# Mutating a nanobody against a Bacillales acyl-CoA thioesterase

Target, an acyl-CoA thioesterase from Bacillales: MENYRFPSDSKIVSTDQVLINDLNNYNTLFGGVLMKKIDNNATLSARRHARVKECVTASTDSVEFLYPITQSDSVCIESYVVYTGEKSMEIFCKVISEDMITAERKIAAVAFLTFV

Starting nanobody (VHH): EVQLVESGGGTVQPGGSLRLSCEVSGTSFYVFMMGWDRQAPGKQRELVATIKRSGKTRYADSVKGRFAISRDKDKNTVYLEMNNLKPEDTAVYYCDVLYLSRSNVDVDDSWGQGTQVTVSS

Predicted structure:
Amino acid sequence: MENYRFPSDSKIVSTDQVLINDLNNYNTLFGGVLMKKIDNNATLSARRHARVKECVTASTDSVEFLYPITQSDSVCIESYVVYTGEKSMEIFCKVISEDMITAERKIAAVAFLTFV
Amino acid sequence: EVQLVESGGGTVQPGGSLRLSCEVSGTSFYVFMMGWDRQAPGKQRELVATIKRSGKTRYADSVKGRFAISRDKDKNTVYLEMNNLKPEDTAVYYCDVLYLSRSNVDVDDSWGQGTQVTVSS
Repeated sequence: MENYRFPSDSKIVSTDQVLINDLNNYNTLFGGVLMKKIDNNATLSARRHARVKECVTASTDSVEFLYPITQSDSVCIESYVVYTGEKSMEIFCKVISEDMITAERKIAAVAFLTFV
Repeated sequence: EVQLVESGGGTVQPGGSLRLSCEVSGTSFYVFMMGWDRQAPGKQRELVATIKRSGKTRYADSVKGRFAISRDKDKNTVYLEMNNLKPEDTAVYYCDVLYLSRSNVDVDDSWGQGTQVTVSS
């Protein structure tokens, strides 16, 4: 059964490697860099959905950082529209890290963003 | 996994009130969002209200100002206070949860069996 809350029409998936220049002094991905990736991905989901509507980020409603992301990981961000109102959209993002040697995958973060 | 039990549905007259409850139980889970959806006969299922772990809420435009969602963190229970009910609010109301299960290390969602709300004169 298809999940009605997370329709595929707005789903945007991006995958990046973790670059050394994006790491902090503890060899984990800077939170600010991750937030930029989240916002970029969510913006594409909102634009895909509202092809005839203006949309801009109104708020980042919640972000949960669950695990650090290291240089051995790739970062995959999946986002999609989970709610539409007359003047607004809510986007859910999940951040998936994969250890490129072991193939272990983790949900490293999730976020909810509102676009208008 | 998790189990959801909805309660509090029933039949009321227009203008009436109901309070729905949903208890989420299980082992080793971390909740990101809880909420309520509804499905009226012959219609698509729609979101009614959500509450994030942060406490931030969202409502469908059709229920803003009439419905209030809340949660009790100690019991993993979510509530929906429904006021000034209208015939168009008649539907089966489903509790849902978006969570991380420790055994899966992935984001899952689950729904309850639903509770009927009927608004009729």

The site is a face of target strands carrying hydrophobic Y80, V82, Y83, F92, I107, V110 and F112 among charged E64, E90 and K94, with the N-terminal segment alongside. All structures and binding changes here are computed, not measured. Numbering is sequential along each chain, and residues belong to the binder unless marked as the target's. Each candidate is built on the incumbent, the best design so far.

## 1. M33I and Y59M

M33 in CDR1 rests against target R5 and F112, and Y59 in CDR2 makes a backbone hydrogen bond to target Y83. Carrying both mutations, the binder has a weaker predicted interaction than the incumbent. No reliable pose emerges. Branched isoleucine may fit poorly where flexible methionine lay, but either mutation could be responsible.

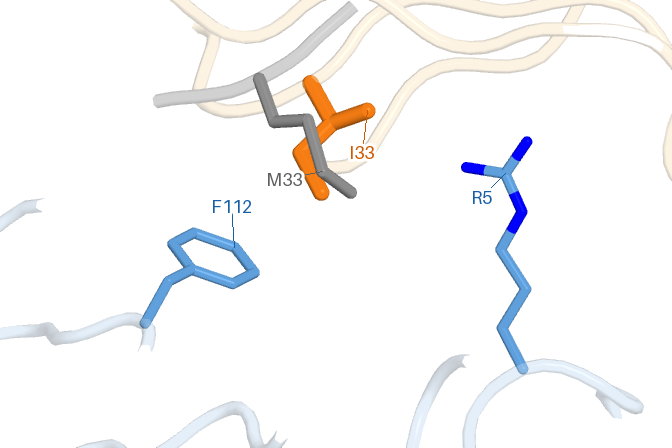
M33I is shown with target R5 and F112, with the old side chain gray, the new one orange and target residues blue. Throughout, dashed lines are the polar contacts of just the one model drawn; some don't hold up in repeat predictions, and the text doesn't count them.

## 2. K52E and S54R

In CDR2, K52 forms a salt bridge with target E90 and touches target F112, while S54 grazes target D61 and S62. Computationally, the candidate binds unfavorably compared with the incumbent. Its placement is uncertain. Glutamate facing target E90 would turn attraction into repulsion, a plausible cause that is not tested alone.

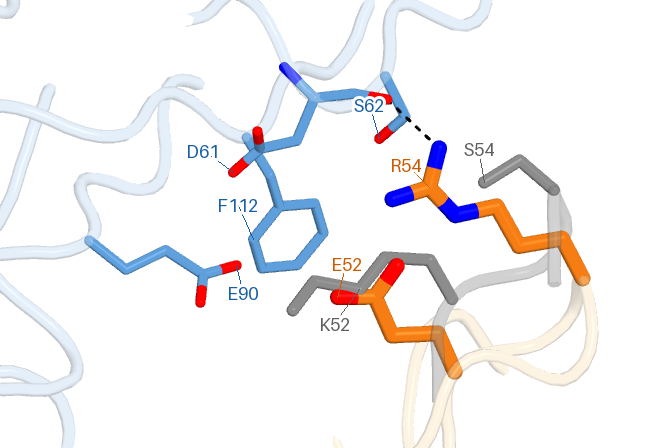
K52E and S54R are shown with target D61, S62, E90 and F112.

## 3. V107S and D109H

In CDR3, V107 lies against target F92 and I107, and D109 hydrogen-bonds to target N3. In silico, the pair should raise affinity, and the candidate becomes the incumbent.

The new contacts are faint: S107 brushes target K94, and H109 brushes target P7 and Y80. The pose shifts, bringing F32 onto target F92, M33 onto target V82 and R45 onto target F6, while Y30 leaves target E64 and L66. The benefit probably comes from this reseating.

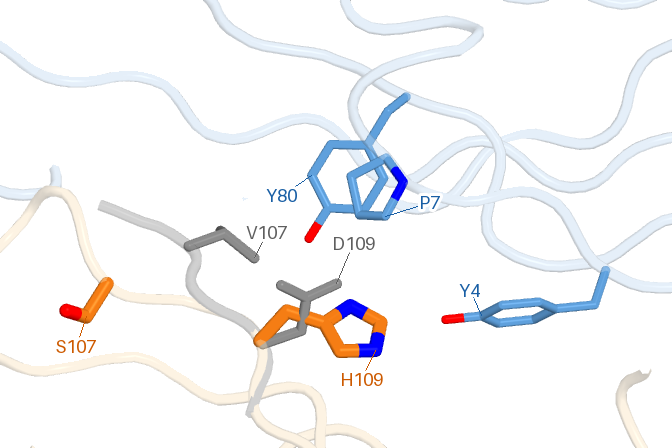
D109H and V107S are shown with target Y4, P7 and Y80, the old binder laid onto the new pose.

## 4. V105R

V105 in CDR3 nestles among target I96, R105, K106 and I107, and its backbone hydrogen-bonds to target K94. Introduced here, V105R is a large setback for predicted binding. The model finds no convincing pose. A long, positive side chain likely suits neither the space nor its basic neighbors.

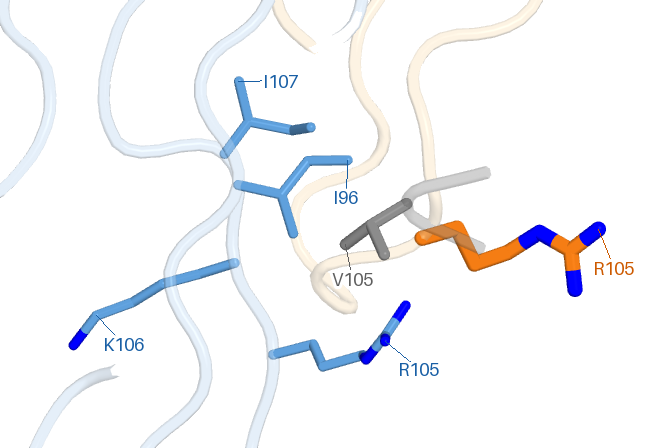
V105R is shown with target I96, R105, K106 and I107.

## 5. R58N

R58 in CDR2 lies against target Y83 and forms a salt bridge with target E90. With R58N, the modelled interaction is weaker than the incumbent's. Asparagine keeps the tyrosine contact but loses the bridge, suggesting that arginine's charge and reach matter. R45 also leaves target F6, and D108 leaves target F92.

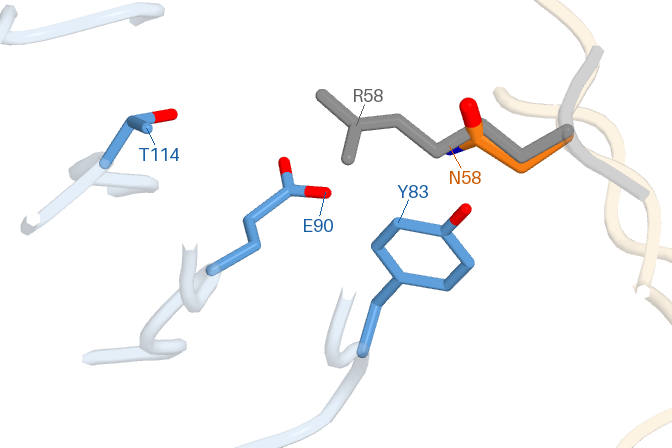
R58N is shown with target Y83, E90 and T114.

## 6. D96W and D108W

In CDR3, D96 has no steady target contact. D108 hydrogen-bonds to target Y80, pairs with target K94 and touches target F92, close to the like charge of target E78. Computationally, the candidate binds far less favorably than the incumbent. No dependable pose remains. Tryptophan at 108 would remove the salt bridge and probably crowd the site, though W96 may also contribute.

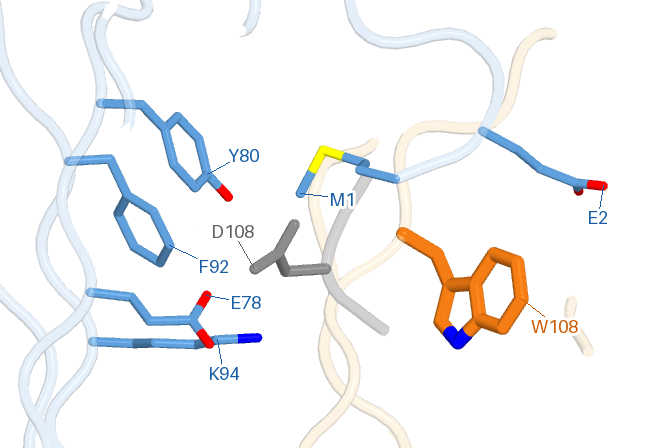
D108W is shown with target M1, E2, E78, Y80, F92 and K94.

## 7. F32R and L100Q

F32 in CDR1 contacts target F92, V110 and F112, and L100 in CDR3 contacts target I107 and V110. In silico, the pair should leave affinity about the same, and the incumbent stays. R32 keeps target V110 and gains a salt bridge to target E64, while Q100 keeps only target I107. The new charge pair may offset lost hydrophobic contact.

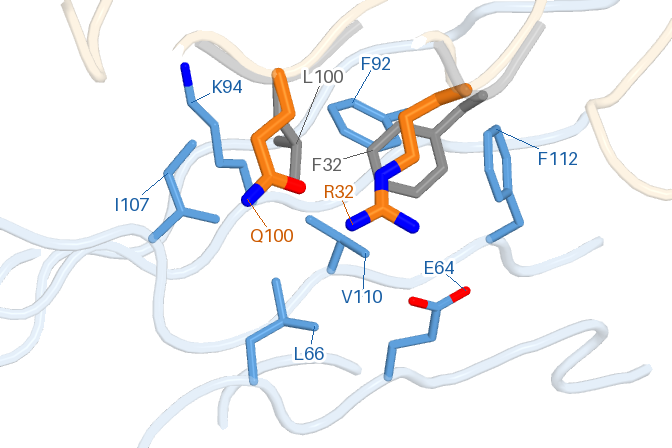
F32R and L100Q are shown with target E64, L66, F92, K94, I107, V110 and F112.

## 8. R58H and D106N

R58 pairs with target E90. D106 in CDR3 pairs with target R105, although it also sits near acidic target E78. Together, the mutations are a setback for predicted binding. H58 retains only target Y83, and N106 merely skims target E78, K94 and R105. Losing the salt bridges probably outweighs any relief from repulsion.

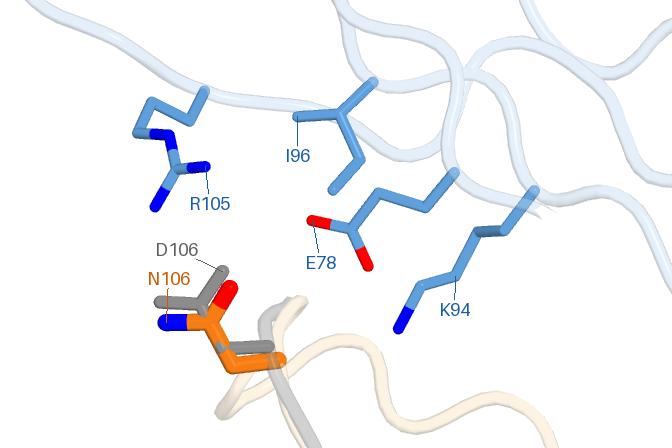
D106N is shown with target E78, K94, I96 and R105.

## 9. N104L

N104 in CDR3 makes no lasting contact with the target. Carrying N104L, the binder has a far weaker predicted interaction than the incumbent. The pose is unresolved, and the contacts do not explain the loss. Asparagine may support a loop shape that leucine cannot.

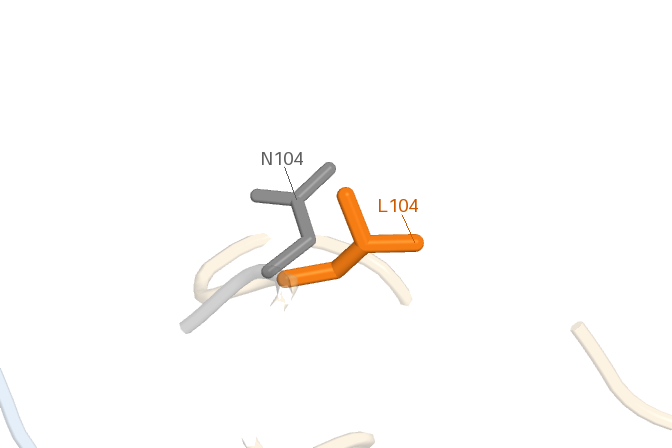
N104L is shown with no target residue close enough to draw.

## 10. R58N and H109D

R58 contacts target Y83 and E90, and H109, here returned to aspartate, lightly touches target P7 and Y80. Computationally, the candidate binds much less favorably than the incumbent.

N58 keeps target Y83 and now hydrogen-bonds to target E90. The pose shifts, with D109 against target N3, Y4 and R5, and V105 off target I96. The loss exceeds that of R58N alone, which suggests that histidine at 109 helps hold the favored pose.

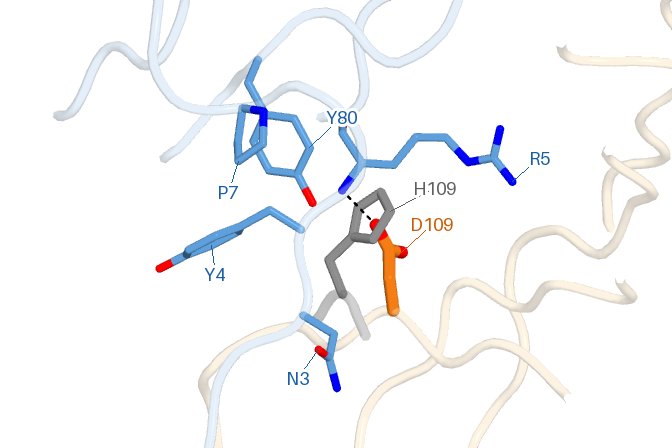
H109D is shown with target N3, Y4, R5, P7 and Y80.

## 11. S103G and D106S

In CDR3, S103 has no persistent target contact, while D106 bridges to target R105. In silico, the pair should lower affinity sharply. The binder cannot be placed with confidence. Serine gives up the charge pair and glycine may loosen the loop, but their effects cannot be separated.

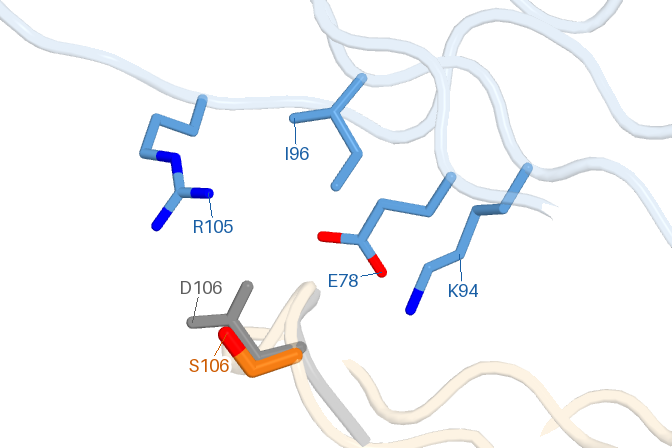
D106S is shown with target E78, K94, I96 and R105.

## 12. R58M and L100M

R58 meets target Y83 and E90, and L100 meets target I107 and V110. The two methionines are a setback for modelled binding. M58 reaches both of its partners but cannot form a salt bridge, and M100 loses target V110. D106 also parts from target R105. Length without charge again seems insufficient at 58, though L100M may share the cost.

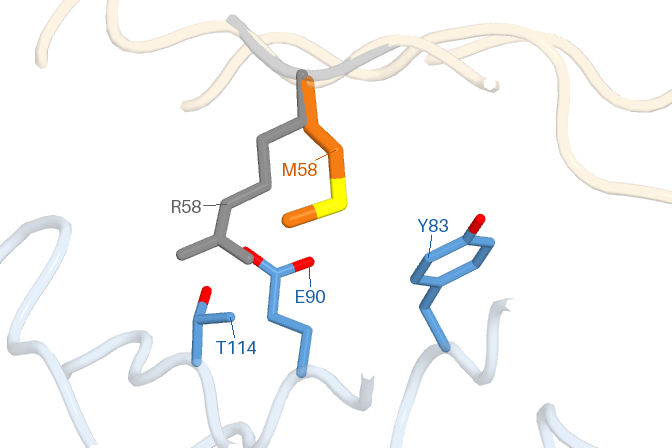
R58M is shown with target Y83, E90 and T114, the old binder laid onto the new pose.

## 13. V105Q and D106E

V105 sits against target I96 and R105 through I107, with its backbone bonded to target K94, and D106 pairs with target R105. With both mutations, the predicted interaction is weaker than the incumbent's.

Q105 touches target K106 and hydrogen-bonds to the backbone of target I107, but loses its other contacts. E106 finds no steady partner, and D108 loses its hydrogen bond to target Y80. This stretch appears to need shorter side chains, even when charge is conserved.

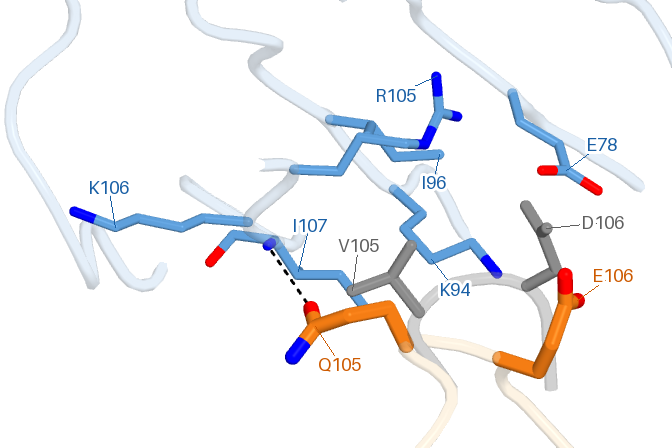
V105Q and D106E are shown with target E78, K94, I96, R105, K106 and I107.

## 14. R102F

R102 in CDR3 hydrogen-bonds to target Y67. Computationally, the binder carrying R102F binds favorably compared with the incumbent and replaces it. F102 lies against target I107, while L98 gains target V82, which M33 releases, and L100 gains target K94. The ring probably extends the hydrophobic contact and settles CDR3 against the strands.

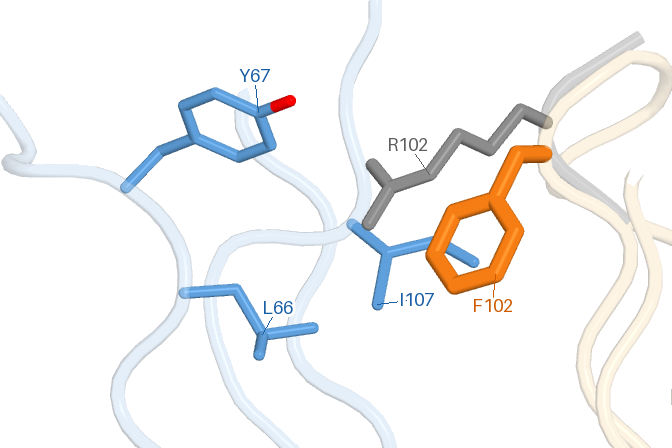
R102F is shown with target L66, Y67 and I107.

## 15. L98P and S107M

In CDR3, L98 sits among target Y80, V82, F92 and F112, while S107 grazes target K94. In silico, the pair should lower affinity greatly.

The pose shifts, leaving P98 against only target F6 and M107 against target F6, Y80 and F92. V105 loses its backbone bond to target K94. Proline likely distorts the loop and vacates the hydrophobic patch, although methionine's bulk could also drive the move.

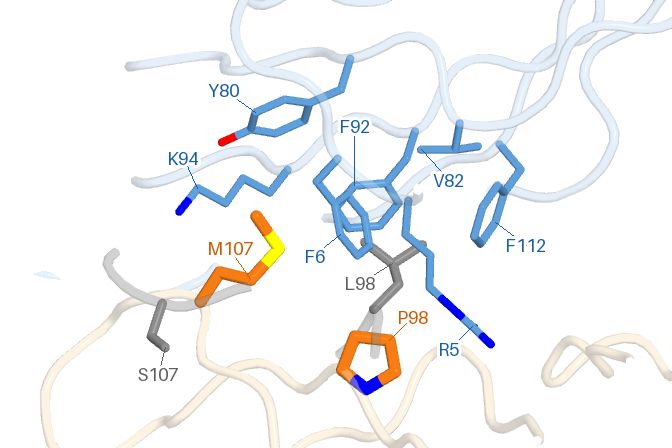
L98P and S107M are shown with target R5, F6, Y80, V82, F92, K94 and F112.

## 16. N104L

N104 still lacks a steady target contact in the incumbent that carries F102. Introduced into this background, N104L is again a large setback for predicted binding. No trustworthy pose results, and the repeat is consistent with a role in loop shape.

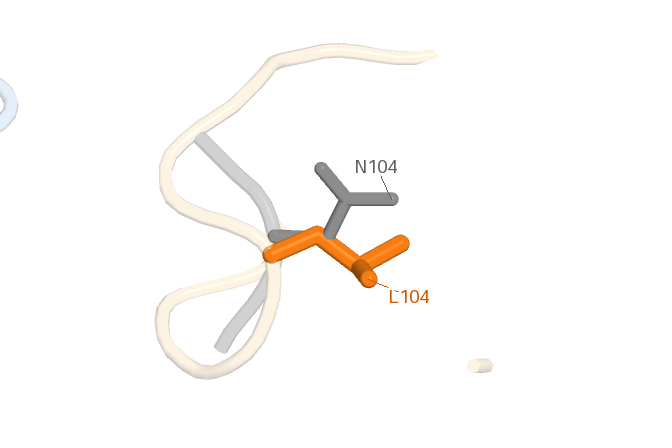
N104L is shown without target residues, as none lies close enough.

## 17. Y30R and S103D

Neither Y30 in CDR1 nor S103 in CDR3 holds a steady target contact. Carrying both mutations, the binder has a stronger predicted interaction than the incumbent and takes its place. R30 forms a salt bridge with target E64, while D103 finds no lasting partner. The bridge is the likelier explanation, but neither mutation is tested alone.

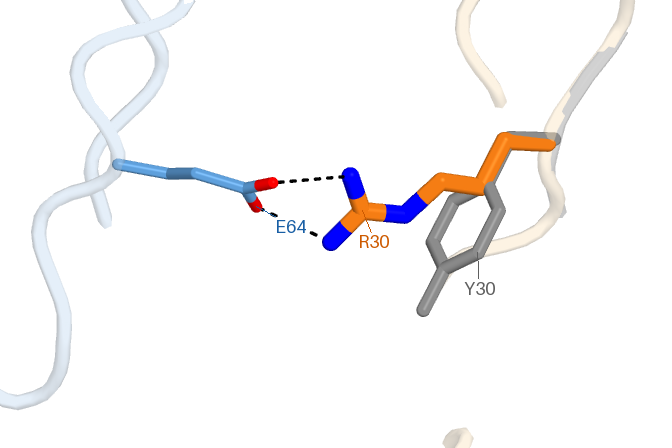
Y30R is shown with target E64.

## 18. S101G

S101 in CDR3 only brushes target I107. Computationally, the binder carrying S101G binds unfavorably compared with the incumbent. Glycine keeps the same faint touch, so the contacts offer no explanation. Added loop flexibility is one possibility.

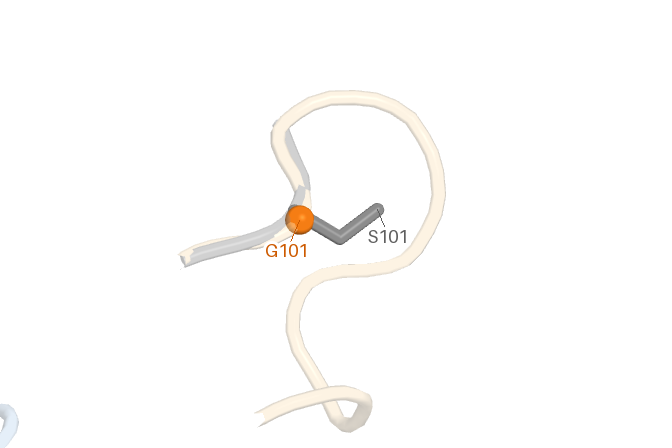
S101G is shown with no target residue near enough to draw.

## 19. L100Q

L100 now rests against target K94, I107 and V110. In silico, L100Q should lower affinity substantially. Q100 keeps only target I107, and L98 loses target Y80 and V82, so a polar amide seems to unsettle the hydrophobic cluster. Candidate 7 tolerates this mutation, perhaps because F32R compensates or because leucine contributes less in that earlier incumbent.

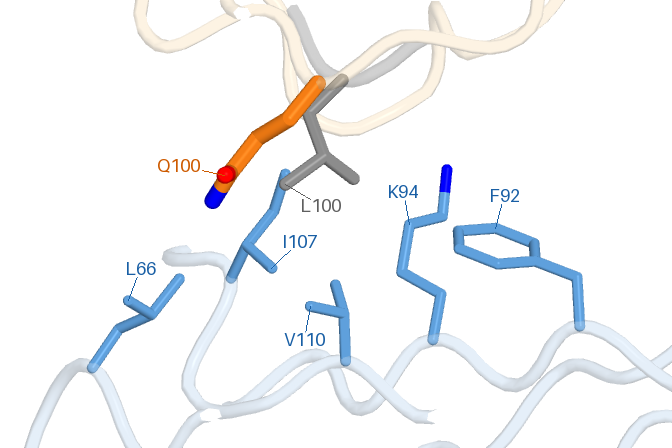
L100Q is shown with target L66, F92, K94, I107 and V110.

## The resulting design

The best design carries Y30R, R102F, S103D, V107S and D109H. Its predicted binding is far better than that of the start, and its interface is modelled with confidence.

Final sequence: EVQLVESGGGTVQPGGSLRLSCEVSGTSFRVFMMGWDRQAPGKQRELVATIKRSGKTRYADSVKGRFAISRDKDKNTVYLEMNNLKPEDTAVYYCDVLYLSFDNVDSDHSWGQGTQVTVSS

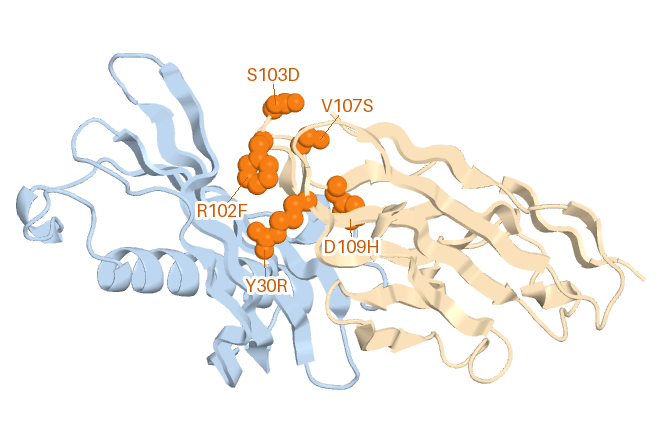
The final complex shows the target in pale blue and the binder in pale orange, with side chains that differ from the start as orange spheres.

## What this target wants

The predictions favor a hydrophobic center. L98 covers target Y80, V82, F92 and F112, with F32 alongside, while L100 and F102 meet target I107. Compact V105 fits beside target I96 and bonds through its backbone to target K94.

Around that center, they favor complementary charges: R30 for target E64, K52 and R58 for target E90, and short aspartates at 106 and 108 for target R105 and K94. The favored pose comes with S107 and H109, and places framework R45, L47 and W111 against target Y4, Y83 and F6, respectively.

The predictions disfavor removing the charge at 58, arginine at 105, and glutamine alone at 100. Proline at 98, glutamate at 52 and tryptophan at 108 also look risky, though each appears only with a second mutation. Leucine at 104 and glycine at 101 are best avoided too: even loop positions with little or no target contact can matter for predicted binding.